# Side-chain swaps in a minibinder against a BspA family protein

The target was a bacterial BspA family leucine-rich repeat surface protein.

Target sequence: MFDGARSFNQPLNSWNVSQVTNMSHMFAEAKSFNQPLDSWDTSNVTNMAGMFMEAKSFNQSLDSWNLTIREWKICFGD

Starting binder: PSLLERVIDFARRFRDETTDASIRTIATNFLRMLDRLEPELEGESKAERDRDVAALFRIFLKRIRLSREAQQ

All structures and binding outcomes here were computed, and none was measured.

## Ile59 to Trp and Ser67 to Leu

In the binder's third helix, Ile59 rested against target Lys73 and Phe76, while Ser67 grazed target Lys56. The mutant was predicted to bind far less avidly than the starting design. Trp59 lay against target Trp72 and Phe76, Leu67 stayed marginal, and binder Arg36 and Arg63 each lost a hydrogen bond to the target backbone. The bulky indole may have shifted the interface, though neither swap was tested alone.

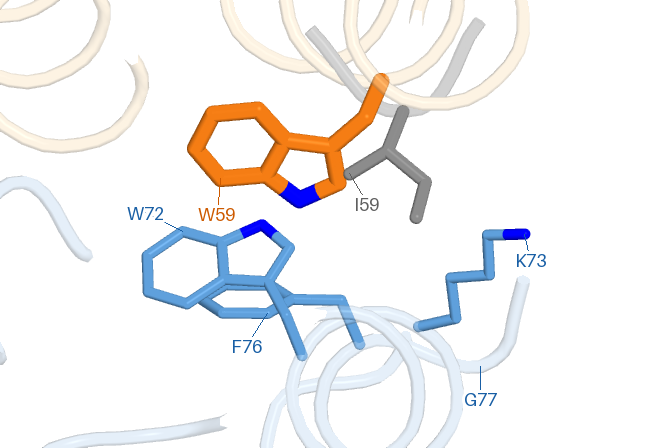
Ile59 to Trp (old side chain gray, new orange), with target Trp72, Lys73, Phe76 and Gly77 in blue. These views use one predicted model apiece and draw its polar contacts as dashes; a bond that most other predictions lack is treated as absent in the text.

## Leu37 to Trp and Ile59 to Thr

Binder Leu37, in helix 2, touched target Thr68, Ile69 and Trp72, and Ile59 met target Lys73 and Phe76. With both swaps, the modelled complex seemed more loosely bound. Trp37 added a hydrogen bond to the backbone of target Leu67, but binder Glu40 and Arg63 each lost a backbone bond. Small, polar Thr59 may also have been a poor match for target Trp72 and Phe76.

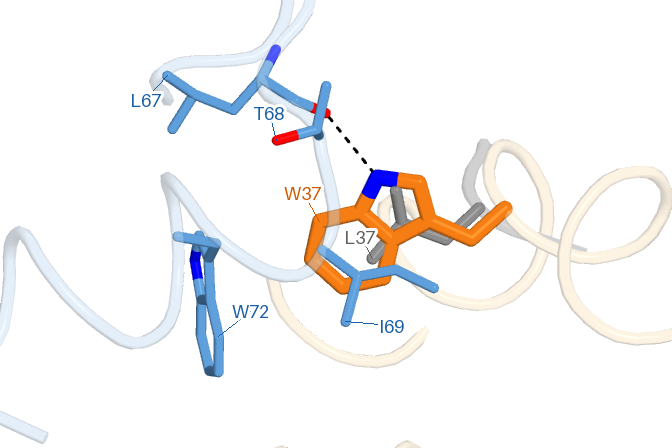
Leu37 to Trp, with target Leu67, Thr68, Ile69 and Trp72.

## Arg63 to Met

From binder helix 3, Arg63 hydrogen-bonded to the target backbone at Phe52, Ala55 and Phe58 and leaned on Phe76. The swap reduced predicted target engagement. Met63 kept only the Phe76 contact, suggesting that the guanidinium group's hydrogen bonds mattered, since methionine's side chain cannot donate any.

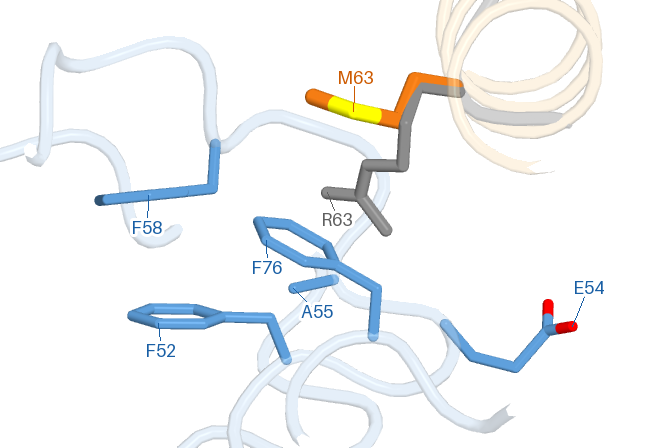
Arg63 to Met, with target Phe52, Ala55, Phe58 and Phe76.

## Glu17 to Arg

Glu17, in binder helix 1, had no lasting contact with the target. The mutant was predicted to bind more avidly and replaced the starting design as the running best. Arg17 also stayed off the target, although binder Ile26 now touched target Asn59. The contacts offered no clear explanation.

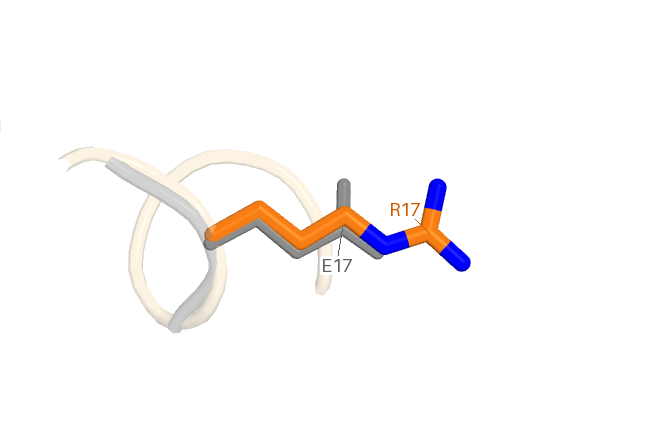
Glu17 to Arg, with no target residue near enough to draw.

## Gly43 to Ala

Gly43 sat in binder helix 2, off the interface. With alanine there, the modelled complex seemed just as tightly bound. Ala43 likewise found no target partner and was not carried forward.

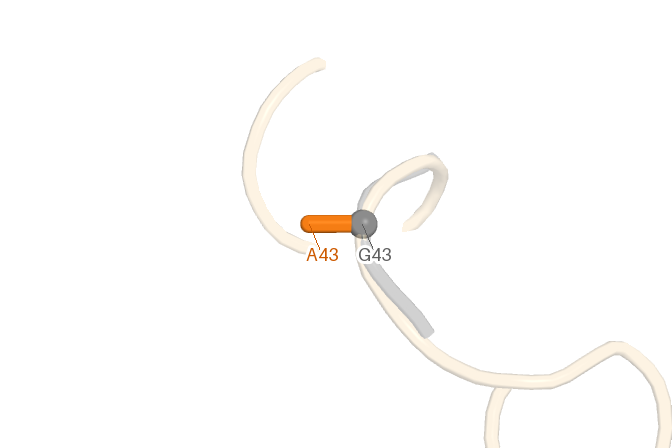
Gly43 to Ala, with no target residue near enough to draw.

## Ile23 to Glu and Leu41 to Phe

In binder helix 2, Ile23 had no consistent target partner, while Leu41 touched target Ile69. Predicted engagement improved, and both swaps joined Arg17 in the running best. Glu23 stayed free of the target, Phe41 still met Ile69, and binder Ser22 gained a hydrogen bond to target Asn59. Binder Glu69 also came near the like-charged target Glu54. The phenyl ring may have covered Ile69 better, but either swap could have produced the gain.

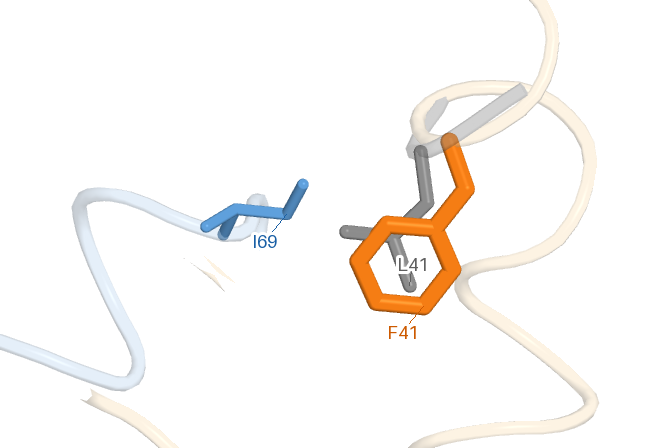
Leu41 to Phe, with target Ile69.

## Ala11 to Ile and Ile59 to Met

Binder Ala11 lay off the interface in helix 1, and Ile59 touched target Lys73 and Phe76. The mutant was expected to bind about as well as the running best and was not kept. Ile11 made no lasting contact, and Met59 traded target Lys73 for Trp72. Tryptophan and threonine had made the same trade, so it probably did not explain those earlier losses.

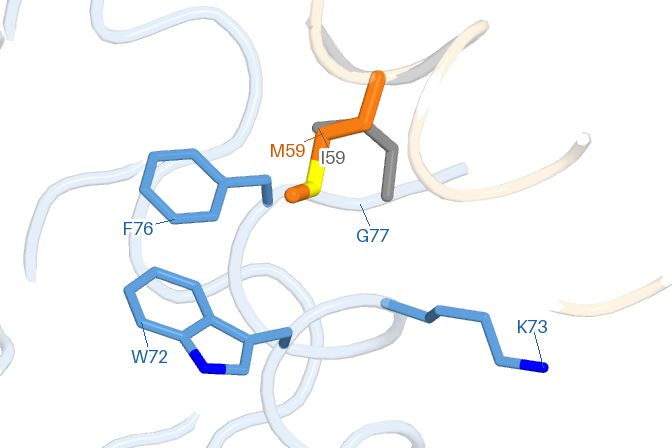
Ile59 to Met, with target Trp72, Lys73, Phe76 and Gly77.

## Ser67 to Trp and Ala70 to Gln

Near the end of binder helix 3, Ser67 brushed target Lys56 and Ala70 rested on it. With both swaps, the modelled complex seemed as tightly bound as before, leaving the running best unchanged. Trp67 reached target Ser57, while Gln70 kept Lys56 and hydrogen-bonded to the backbone of target Lys31. These added contacts were perhaps too exposed to contribute much.

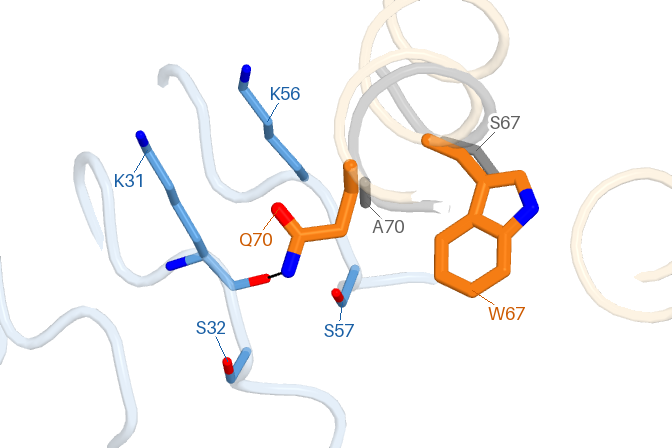
Ser67 to Trp and Ala70 to Gln, with target Lys31, Ser32, Lys56 and Ser57.

## Thr25 to Tyr

Thr25, in binder helix 2, sat against target Asn59. The swap lowered predicted engagement. Tyr25 touched the same residue, so the contacts did not explain the loss, although the large ring may have fitted this loop poorly.

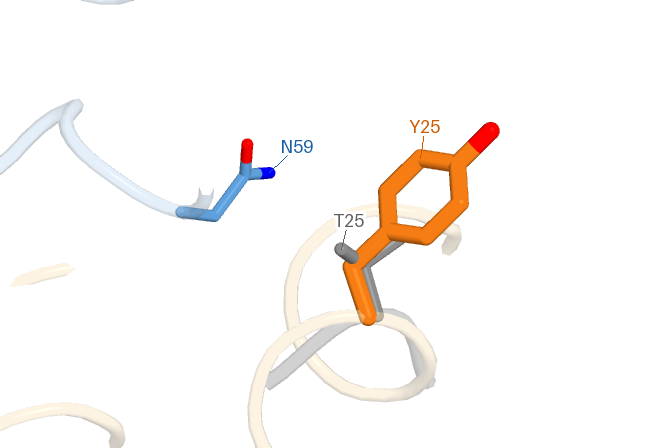
Thr25 to Tyr, with target Asn59.

## Leu37 to Ala

Binder Leu37 spanned target Thr68, Ile69 and Trp72. The mutant was predicted to bind about as well as the running best and was set aside. Ala37 reached only Ile69, which binder Leu56 now also touched, and binder Ile59 lost target Phe76. Leucine's broader contact was apparently dispensable.

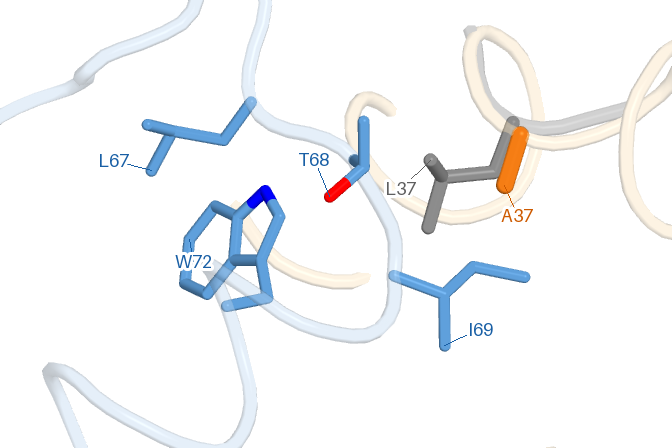
Leu37 to Ala, with target Leu67, Thr68, Ile69 and Trp72.

## Arg36 to His and Glu40 to Lys

In binder helix 2, Arg36 hydrogen-bonded to target Asn66 and the Asp63 backbone. Binder Glu40 touched target Thr68 and Ile69, bonding to the latter's backbone. With these swaps, the modelled complex seemed more loosely bound. His36 kept only the Asn66 bond, and Lys40 merely touched Ile69. Losing both backbone bonds was a plausible cause.

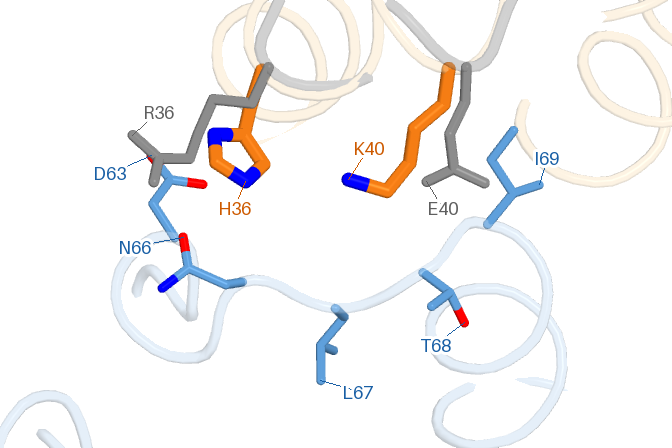
Arg36 to His and Glu40 to Lys, with target Asp63, Asn66, Thr68 and Ile69.

## Met33 to Arg and Glu40 to His

Met33, in binder helix 2, lay on target Trp72, while Glu40 held target Thr68 and Ile69. Predicted engagement fell sharply. Arg33 still met Trp72, His40 touched Ile69 without the backbone bond, and binder Leu37 lost Thr68 and Trp72. A charge in a nonpolar patch, the missing bond, or both could have been responsible.

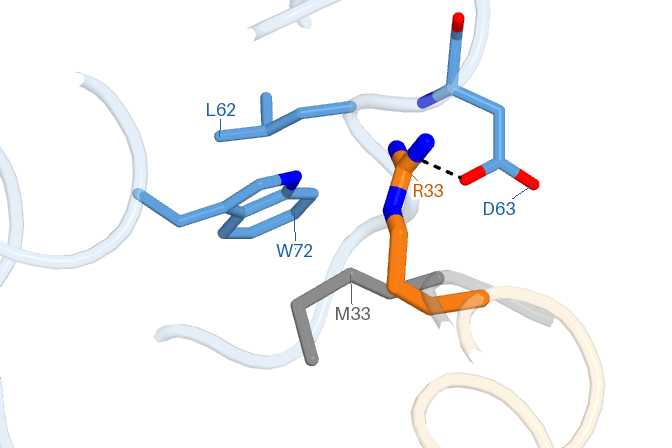
Met33 to Arg, with target Leu62, Asp63 and Trp72.

## Asn29 to Leu and Met33 to Leu

In binder helix 2, Asn29 bonded to the backbone of target Asn59 and touched Ser61, while Met33 covered target Trp72. The mutant was predicted to bind less avidly than the running best. Leu29 touched target Asn59, Gln60 and Ser61 but could not hydrogen-bond, and Leu33 stayed on Trp72. Binder Arg36 exchanged its bonds to target Asp63 and Asn66 for one to the Leu67 backbone. Nonpolar contact apparently could not replace the disrupted polar network.

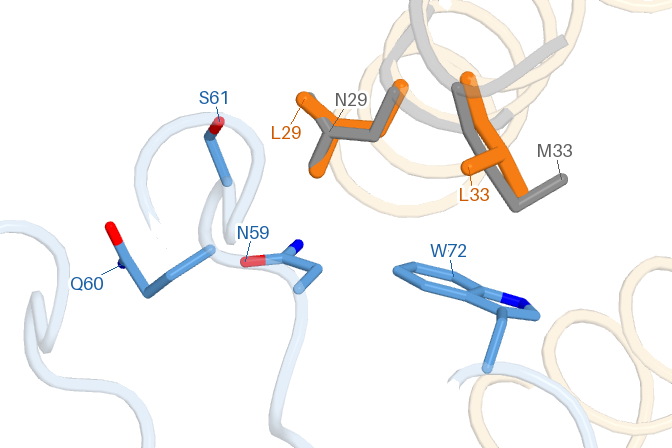
Asn29 to Leu and Met33 to Leu, with target Asn59, Gln60, Ser61 and Trp72.

## Arg63 to Leu and Glu69 to Tyr

In the running best, binder Arg63 bonded to the backbones of target Phe52 and Ala55, and Glu69, further along helix 3, formed a salt bridge with target Lys56. With both swaps, the modelled complex seemed far more loosely bound. Leu63 retained only contact with target Phe76, and Tyr69 touched Lys56 without pairing charges. As with Met63, lost backbone bonds probably hurt, perhaps compounded by the missing salt bridge.

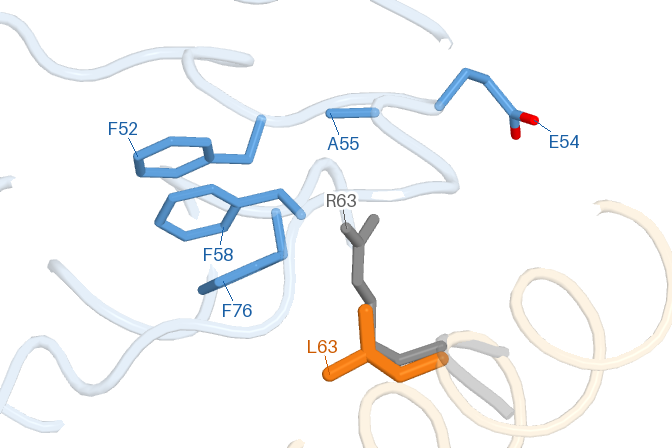
Arg63 to Leu, with target Phe52, Ala55, Phe58 and Phe76.

## Asn29 to Tyr and Arg32 to Tyr

Binder Asn29 bonded to the backbone of target Asn59, and Arg32, a turn away, formed a salt bridge with target Asp63. Predicted engagement was greatly reduced. The mutant could not be placed reliably on the target, so its contacts were unknown. Two bulky rings may have disrupted this polar patch.

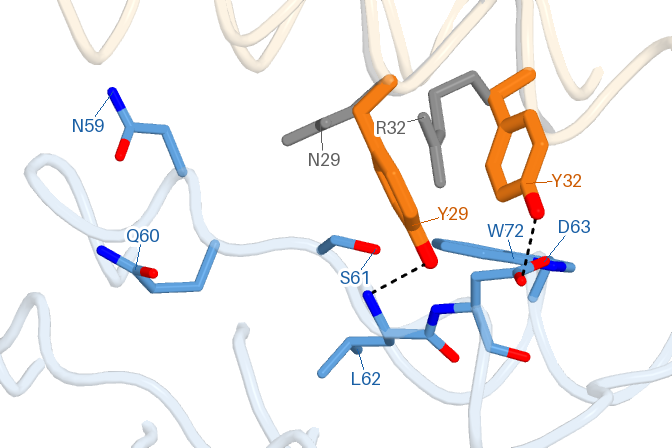
Asn29 to Tyr and Arg32 to Tyr, with target Asn59, Ser61 and Asp63.

## Leu56 to Phe and Lys62 to Asp

In binder helix 3, Leu56 skimmed target Ile69, Trp72 and Lys73, while Lys62 paired with target Asp78. The mutant was expected to bind far less avidly than the running best. Phe56 pressed against all three neighbours, but Asp62 lost the salt bridge. Repulsion from Asp78 was a likely contributor, though crowding by the ring could not be excluded.

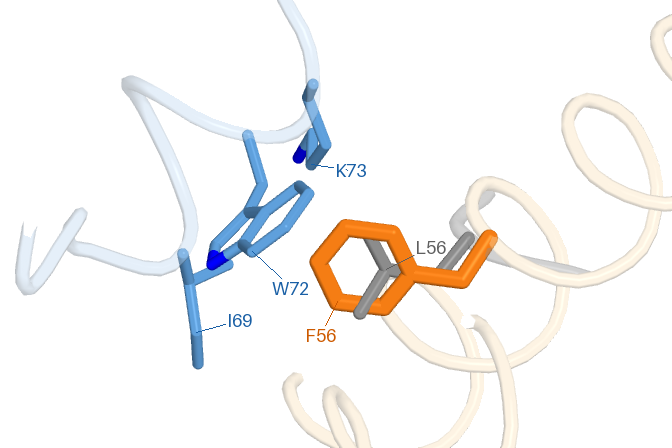
Leu56 to Phe, with target Ile69, Trp72 and Lys73.

## The final design and what the target wants

The overall best carried Glu17 to Arg, Ile23 to Glu and Leu41 to Phe. It was predicted to bind better than the start, with a confidently modelled interface.

Final binder: PSLLERVIDFARRFRDRTTDASERTIATNFLRMLDRLEPEFEGESKAERDRDVAALFRIFLKRIRLSREAQQ

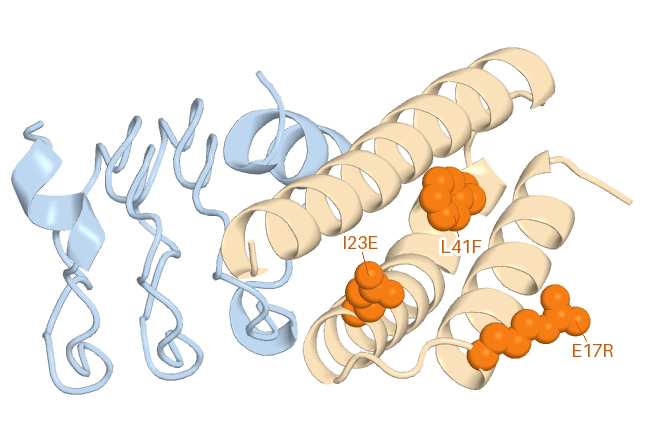
The final complex, with the target pale blue, the binder pale orange and the changed side chains as orange spheres.

The predictions favored a nonpolar centre on binder helices 2 and 3, with Met33, Phe41 and Ile59 covering target Trp72, Ile69 and Phe76. Position 37 tolerated alanine, and position 59 methionine. Around that centre, they favored side chains that hydrogen-bond to the target backbone: most clearly Arg63, and probably Asn29, Arg36 and Glu40. Paired swaps also supported keeping binder Arg32, Lys62 and Glu69 opposite target Asp63, Asp78 and Lys56. Away from the interface, arginine was preferred to glutamate at binder position 17.

The predictions disfavored tyrosine at binder position 25 and, with less certain blame, tryptophan or threonine at 59, arginine at 33 and an acid at 62. Above all, they argued against trading hydrogen bonds and salt bridges for added bulk.